A phenylalanine in a loop near the C-terminus marked the binding site on this target, a TF-B3 domain-containing protein from Prunus. Three side chains of the starting antibody Fv gathered around its ring, while others reached the neighbouring loops and strands. Every structure described here was modelled, and each gain, loss or retention of binding was assessed by computation rather than measured.

Target sequence: MELAHGVKKVITATDVGRLVVTRKILAVLPPVNPGNAISINVFDSLTDRVYVFQLAGRRGRYLKPVLQSRGWKRFVNDKGIAVGDVVWFWEEENPTYQTQYRITVFKPNLFPGHPDLHGV

Starting Fv: VH: QVQLQQSGAELAKPGASVNLSCKASGYNFTRSVIHWVKQRPGQGLEWIGYIIPFFGSTSYNQQFKDKATLTADKSSSTAYMQLSRLTYEDSSVYYCARIPSFEDPDKNRIDVWGTGTTVTVSS VL: DVLMTQIPLSLPVSLGDQASISCRSSQNVINKDGINMLEWYLQKPGQSPKLLIYKASNRFSGVPDRFSGSGSGTDFTLKISRVEAEDLGVYYCFQRLHVPYTFGSGTKLEIK

Predicted complex (target, then binder):
């Protein structure tokens, strides 16, 4: 499964604390009702670590769900995530770690001038 | 053991194309970055470009944009460079070289080079 | 394109001497995170290049501590505290900030 077909998000200041789930990312996640939360297990194959993110539905007409909790904060710290980094998220089962999702980070500052991995 | 094994020497005529290969072993090829570098006989090094196999995305030196095409086959852990419309100036040794991971800032360096492929363009 | 100027182009030494190689870039090579995107390589005769130094001053694993890199921004130096026979070859600096990435012209370290 090629990552070029995964869903990406450019990290904002808000996302460092909790990832605001875009419509594109939500399309590959389980549904969650406003005010409710579920846990998802997400695999990072660079480190062979499983992160448990809380997918939380927010109340209000215009609020998007978020990925949050100690698991998100651990991921941010482990990866040194900064504003402008690009998170790639996709559905891929890993039977060994019993996860259905994968996540990776592209850091534009390590590849200055690389076309077409920025933005949304 | 991390290795980049390059294909054997190529002899080609002007105007032809050649396809050079760089087979990776001993590490995660898909998450790496493969650079290509030209060295004319007895001369210095010229950066051609790189490919990130995970994304299938490339960056090129514009001098090589119409000369070189970089691809990768994740299933065989092999990077390729096609050189087109060969001229005598394309006679060189061509190296592939890796950055171990596109994600890890501590490993953002070109640390392992391939064995080199000599291309000779001759009538 | 960023021009990488190496001085000297040829550096004859006796074994045991200190060697010093200068690399100057025509543009600053510090990225947004404050990292010098500057590497040093040695190419021995008949061999592929090998990494010595990355981020201007970080010695790569397995590289002897007689090699050191210093400098920042546009001016960089590679030093060899006591030259050994295995150190002979051509040294290149390389910037990886500005596309196209560019090498210096090389410095040949050779015995007097």
């Amino acid at each position: 499964m090629e990552l070029a077909h995964g869903v990406k998000k450019v990290i904002t200041a808000t996302d460092v604390g909790r990832l605001v789930v875009t419509r594109k990312i939500l399309a590959v996640l389980p549904p969650v009702n406003p005010g409710n939360a579920i846990s998802i297990n997400v695999f990072d194959s660079l480190t062979d670590r499983v992160y448990v993110f809380q997918l939380a539905g927010r109340r209000g007409r215009y609020l998007k769900p978020v990925l949050q909790s100690r698991g998100w904060k651990r991921f941010v710290n482990d990866k040194g995530i900064a504003v402008g980094d690009v998170v790639w998220f996709w559905e891929e089962e890993n039977p060994t770690y019993q996860t259905q999702y994968r996540i990776t980070v592209f850091k534009p500052n390590l590849f200055p001038g690389h076309p077409d991995l920025h933005g949304v | 053991q991390v290795q980049l094994q390059q294909s054997g020497a190529e002899l080609a005529k002007p105007g032809a194309s050649v396809n050079l290969s760089c087979k990776a072993s001993g590490y995660n090829f898909t998450r790496s970055v493969i650079h290509w570098v030209k060295q004319r006989p007895g001369q210095g090094l010229e950066w051609i470009g790189y490919i990130i196999p995970f994304f299938g995305s490339t960056s090129y030196n514009q001098q090589f944009k119409d000369k070189a095409t970089l691809t990768a086959d994740k299933s065989s852990s092999t990077a390729y460079m096609q050189l087109s419309r060969l001229t005598y100036e394309d006679s060189s040794v061509y190296y592939c070289a890796r950055i171990p991971s596109f994600e890890d800032p501590d490993k953002n360096r070109i640390d392992v080079w391939g064995t080199g492929t000599t291309v000779t363009v001759s009538s | 394109d960023v021009l990488m100027t190496q001085i000297p182009l040829s550096l004859p030494v006796s074994l045991g001497d200190q060697a010093s190689i200068s690399c100057r870039s025509s543009q600053n090579v510090i990225n947004k995170d404050g990292i010098n995107m500057l590497e040093w390589y040695l190419q021995k005769p008949g061999q592929s290049p090998k990494l010595l130094i990355y981020k201007a001053s970080n010695r790569f694993s397995g590289v002897p501590d007689r090699f050191s890199g210093s400098g920042s921004g546009t001016d960089f130096t590679l030093k060899i505290s006591r030259v050994e026979a295995e150190d002979l070859g051509v040294y290149y600096c390389f910037q990886r900030l500005h596309v196209p990435y560019t090498f210096g012209s090389g410095t040949k370290l050779e015995i007097k």

Numbering runs sequentially along each chain and follows no antibody scheme. Antibody residues are marked VH or VL, and unmarked residues, such as that phenylalanine, Phe111, belong to the target. Each step was compared with the baseline, the best design up to that point.

## Step 1: VH Asn108→Glu and VL Asn31→Tyr

Both asparagines hydrogen-bonded to the target backbone. VH Asn108, in CDR-H3, bonded to Leu110 and packed against it, while VL Asn31, in CDR-L1, bonded to Asn109. The double variant was predicted to bind far more weakly than the baseline and was dropped. Its placement on the target was too uncertain to assign contacts. Losing the backbone bonds or adding charge and bulk may have been responsible, but neither mutation could be blamed individually.

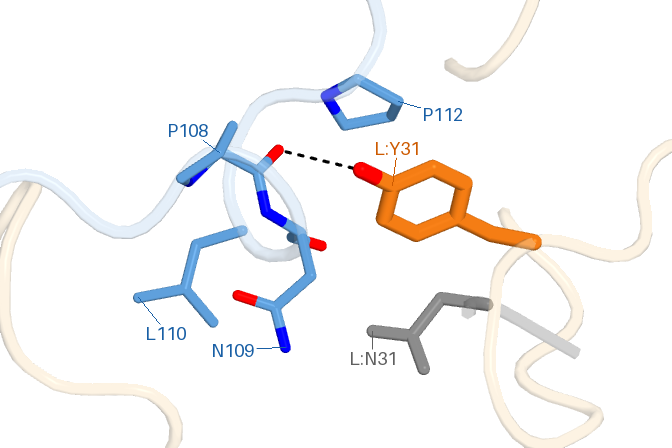
VL Asn31→Tyr near Asn109, Leu110 and Pro112, with the old side chain gray, the new one orange and target residues blue. Each close-up shows one of several predicted models, with close polar atoms joined by dashes; the description keeps to bonds found in a majority of the models.

## Step 2: VH Asn108→Val

Here the asparagine bonded to the Leu110 backbone was replaced alone. The mutation improved predicted binding and entered the baseline. Valine gave up the hydrogen bond but packed against both Leu110 and Phe111, and VL Met37 also came into contact with Leu110. A small nonpolar group probably suited these hydrophobic side chains better than an amide did.

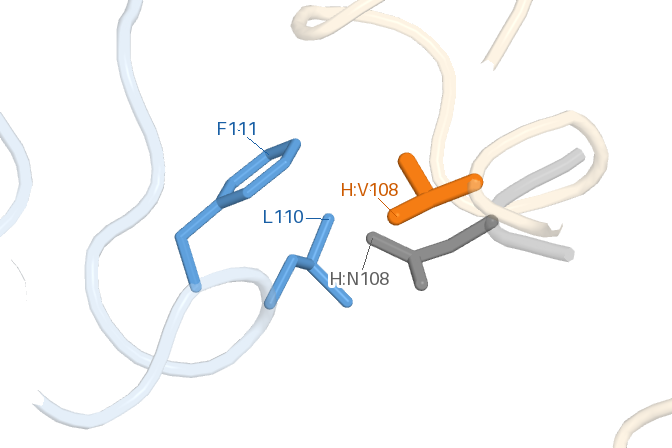
VH Asn108→Val beside Leu110 and Phe111.

## Step 3: VH Glu103→Asp

This CDR-H3 glutamate packed on Leu46 and hydrogen-bonded to Thr104, with its charge close to the like charge of Asp44. Shortening it helped binding in the model, and the mutation was kept. Aspartate remained near Asp44 but traded the other contacts for a salt bridge with Lys79. The shorter side chain apparently placed the carboxylate where it could pair with the lysine.

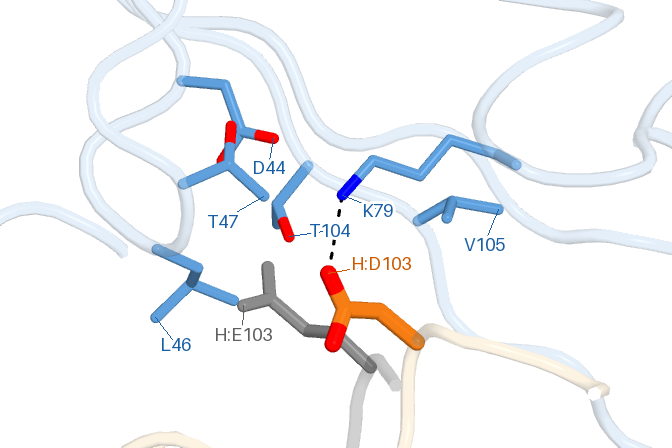
VH Glu103→Asp among Asp44, Leu46, Lys79 and Thr104.

## Step 4: VH Asp103→Gly

This mutation removed the side chain lying between Lys79 and Asp44. Introducing glycine lowered predicted binding, so aspartate stayed. Glycine only grazed the target, and VH Phe54 lost contact with Leu46. Relief from Asp44 seemingly did not repay the lost salt bridge, and a more flexible loop may have added to the cost.

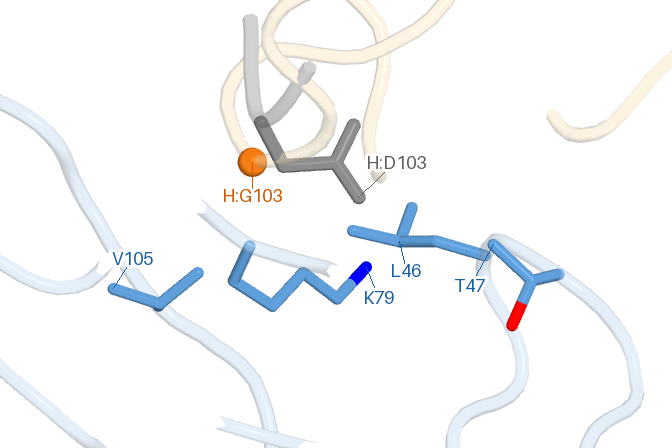
VH Asp103→Gly near Leu46, Lys79 and Val105.

## Step 5: VL Tyr101→Ser

In the baseline, this CDR-L3 tyrosine hydrogen-bonded to the backbone of Pro112. With serine in its place, binding was expected to stay about level, and the baseline was unchanged. Serine made no lasting target contact, and the bonds from VH Tyr50 and VH Ser57 to His114 also disappeared. These polar contacts may have added little, as often happens when water can replace a partner.

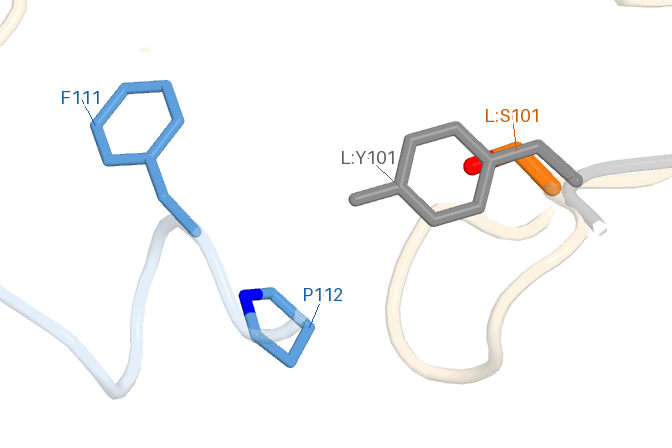
VL Tyr101→Ser beside Phe111 and Pro112.

## Step 6: VH Ile99→Leu

At the start of CDR-H3, VH Ile99 packed against Phe111. The leucine variant was computed to bind about as well as the baseline and was not adopted. Leucine made the same contact, suggesting that the ring accepted an aliphatic neighbour of this size with either branching pattern.

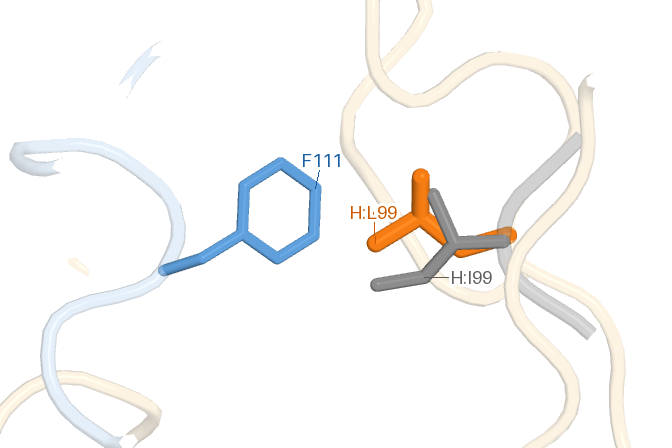
VH Ile99→Leu against Phe111.

## Step 7: VH Phe55→Tyr

This CDR-H2 ring lay on a hydrophobic patch formed by Leu3, Trp88, Phe106 and Leu117. Adding a hydroxyl left predicted binding essentially as it was, and phenylalanine was retained. Tyrosine lost contact with Trp88 but kept the rest of the patch. The shared aromatic ring probably did most of the work, since the hydroxyl found no target partner.

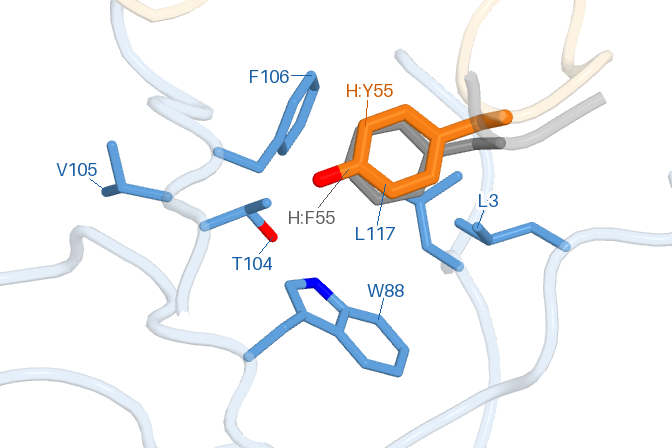
VH Phe55→Tyr among Leu3, Trp88, Phe106 and Leu117.

## Step 8: VH Phe54→Ser

The adjacent CDR-H2 ring packed against Leu3, Leu46 and Thr104. Exchanging it for serine hurt predicted binding severely, and the variant was discarded. Serine merely brushed Leu3 and Trp88. A small polar side chain presumably could not cover the nonpolar surface that the ring had buried.

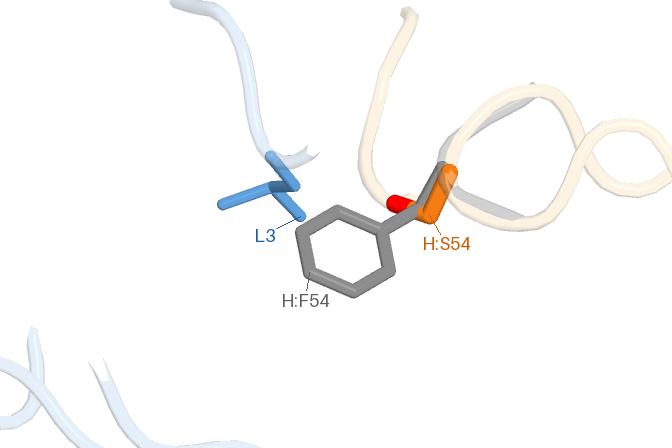
VH Phe54→Ser near Leu3, with the old binder laid onto the new pose.

## Step 9: VH Pro53→Val

This CDR-H2 proline had no persistent contact with the target. Introducing valine raised predicted binding, and the variant became the baseline. Valine made no persistent contact either, so the contacts did not explain the gain. Releasing proline's backbone constraint might have let the neighbouring VH Phe54 and VH Phe55 settle better.

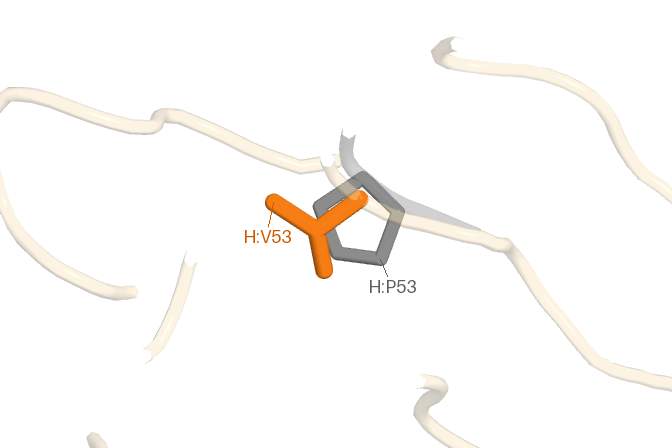
VH Pro53→Val, with no target residue close enough to be drawn.

## Step 10: VH Ser57→Gly and VH Asp103→Glu

VH Ser57, in CDR-H2, hydrogen-bonded to His114, and VH Asp103 paired with Lys79. With both replaced, binding was expected to fall far below the baseline, and neither mutation was kept. Glycine only skimmed Pro115 and Asp116, while glutamate rested on Leu46 without the salt bridge. The result agreed with the preference for aspartate in step 3, although the share due to each mutation was unresolved.

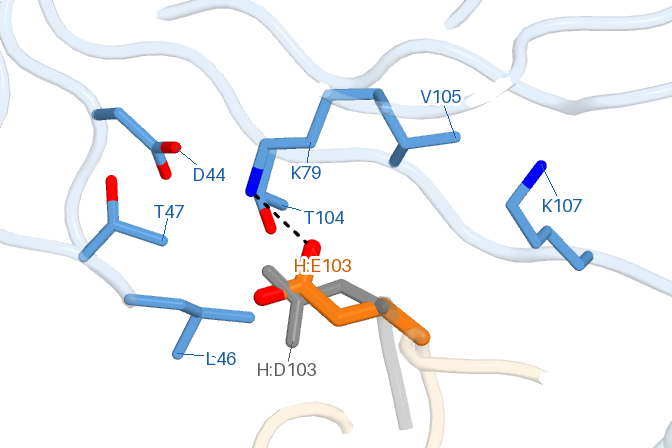
VH Asp103→Glu among Asp44, Leu46, Lys79 and Lys107.

## Step 11: VH Phe102→Asp

This CDR-H3 ring touched both Leu46 and Phe111. The aspartate variant was predicted to bind much more weakly than the baseline and was rejected. Aspartate still reached Phe111 but no longer Leu46, which also lost its contacts with VH Phe54 and VH Asn28. Putting a carboxylate among hydrophobic side chains likely cost both packing and hydration.

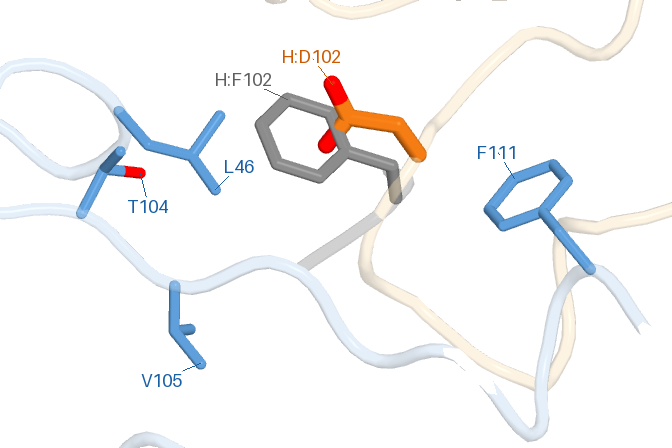
VH Phe102→Asp near Leu46 and Phe111.

## Step 12: VH Arg31→Gln

This CDR-H1 arginine packed on Leu46 and lay near the like charge of Lys79. The mutation sharply reduced modelled binding, so arginine remained. Glutamine kept the packing and removed the apparent repulsion, although VH Asn28 lost its hydrogen bond to the Leu46 backbone. These changes hardly explained so large a loss. Arginine's length or its attraction to nearby acidic groups may have mattered.

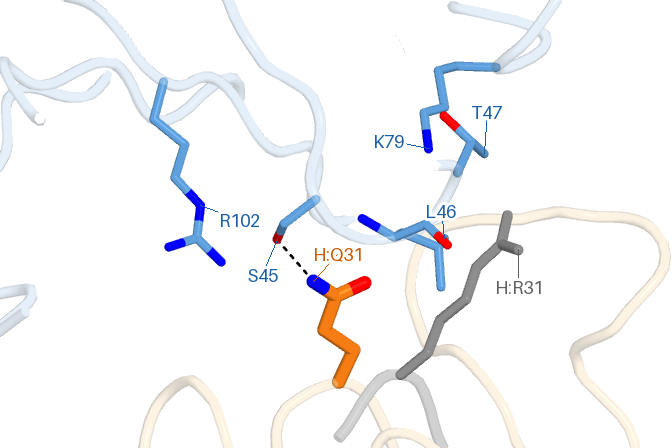
VH Arg31→Gln near Ser45, Leu46, Lys79 and Arg102.

## Step 13: VL Leu97→Ala

This CDR-L3 leucine packed against Pro112. Trimming it to alanine neither helped nor hurt predicted binding appreciably, and the baseline stood. Alanine scarcely reached the proline, and VL Arg96 lost a hydrogen bond to the Leu110 backbone. Bulk at this position appeared dispensable.

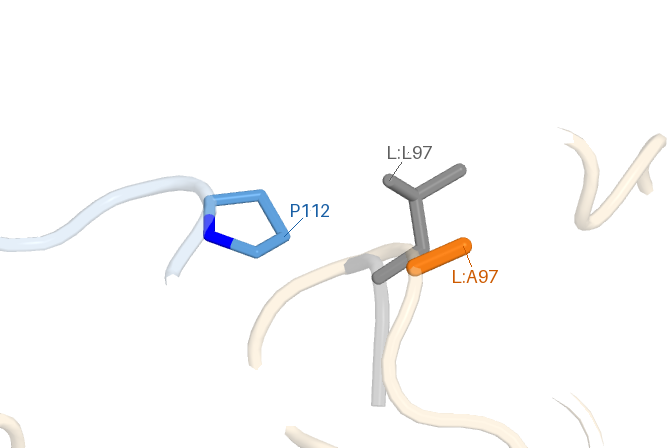
VL Leu97→Ala beside Pro112.

## Step 14: VH Arg31→Ala and VH Ser57→Asn

The arginine lay against Leu46, and the serine hydrogen-bonded to His114. Introducing both mutations greatly lowered predicted binding, and the pair was set aside. Alanine still touched Leu46, while asparagine packed on Pro115 and Leu117 instead of bonding to His114. Step 12 made the missing arginine a plausible cause, but the asparagine's effect was not isolated.

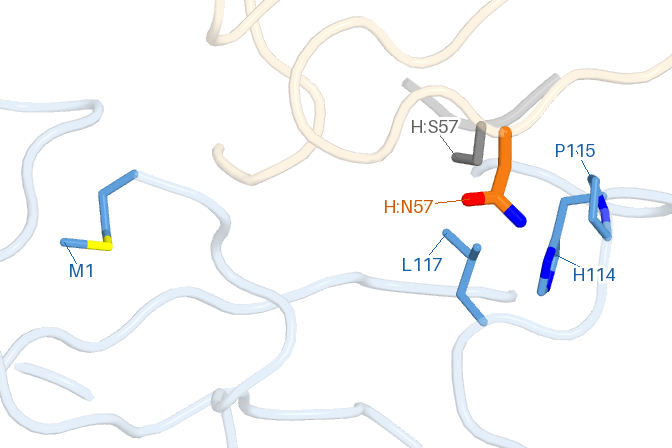
VH Ser57→Asn near His114, Pro115 and Leu117.

## Step 15: VH Asp103→Gly

The aspartate paired with Lys79 was again replaced by glycine, now in a baseline carrying VH Val53. Binding was expected to decrease, as in step 4, and aspartate was retained. Glycine once more made only glancing contacts. VH Arg31 gained hydrogen bonds to the backbone of Ser45 and Leu46 and a salt bridge with Asp48, but these apparently did not compensate.

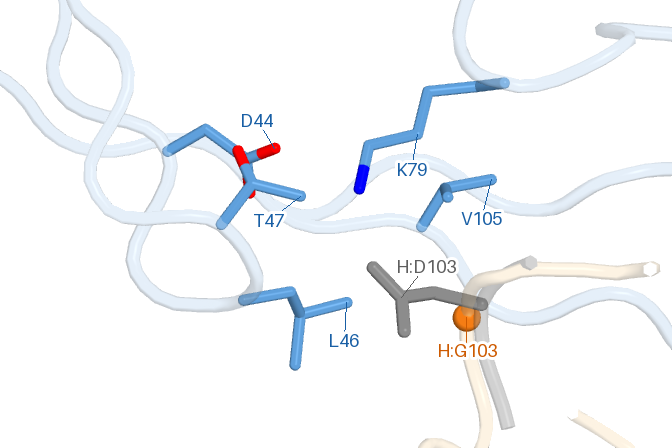
VH Asp103→Gly near Asp44, Leu46 and Lys79.

## Step 16: VH Tyr50→Gly and VL Leu97→Ser

VH Tyr50, in CDR-H2, packed on Phe111 and His114 and hydrogen-bonded to the histidine, while VL Leu97 rested on Pro112. The double variant was predicted to bind more tightly and became the baseline. Both new residues made only faint contact with the target. However, VH Ser57 gained a hydrogen bond to Asp116 and packing on Leu117, and VH Ser59 bonded to the Gly113 backbone. Removing bulk may have let this target loop settle against CDR-H2, though neither mutation was tested alone.

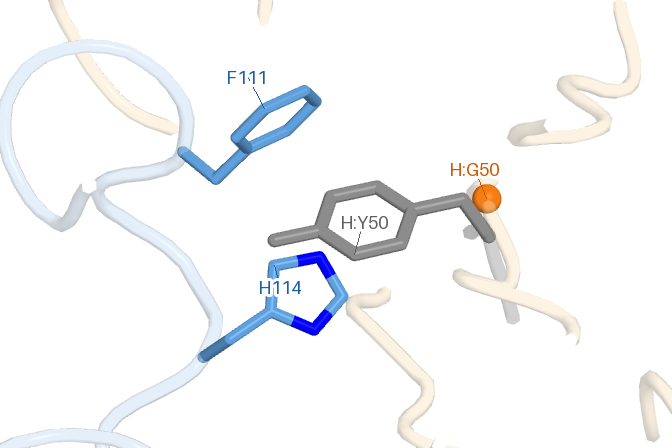
VH Tyr50→Gly beside Phe111 and His114.

## The resulting design

The best design overall came from step 16. It carried VH Tyr50→Gly, Pro53→Val, Glu103→Asp and Asn108→Val, together with VL Leu97→Ser. It was predicted to bind far better than the starting Fv, and its interface was modelled with confidence.

Final Fv: VH: QVQLQQSGAELAKPGASVNLSCKASGYNFTRSVIHWVKQRPGQGLEWIGGIIVFFGSTSYNQQFKDKATLTADKSSSTAYMQLSRLTYEDSSVYYCARIPSFDDPDKVRIDVWGTGTTVTVSS VL: DVLMTQIPLSLPVSLGDQASISCRSSQNVINKDGINMLEWYLQKPGQSPKLLIYKASNRFSGVPDRFSGSGSGTDFTLKISRVEAEDLGVYYCFQRSHVPYTFGSGTKLEIK

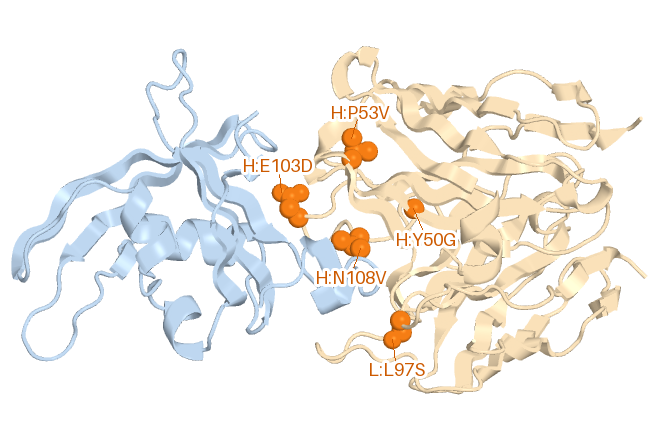
The final complex, with the target pale blue, the binder pale orange and side chains that differ from the start shown as orange spheres.

The predictions favored a largely hydrophobic interface led by VH. Phe111 and Leu110 suited nonpolar partners: valine at VH 108, isoleucine or leucine at VH 99, and phenylalanine at VH 102, which also reached Leu46. The surface running from Leu46 and Trp90 to Phe106 and Leu117 suited aromatic rings, with phenylalanine at VH 54 and either phenylalanine or tyrosine at VH 55. Valine was preferred to proline at the adjacent VH 53.

Among charged residues, the models favored aspartate at VH 103, opposite Lys79, and arginine at VH 31, even though each sat near a like charge. Serines at VH 57 and 59 supplied hydrogen bonds along Gly113 to Asp116, and small residues at VH 50 and VL 97 were favored as a pair. CDR-L1 provided polar contacts to Asn109, while VL 101 tolerated the loss of its ring.

The predictions argued against a small polar residue at VH 54, a carboxylate at VH 102, glycine or glutamate at VH 103, and giving up the arginine at VH 31.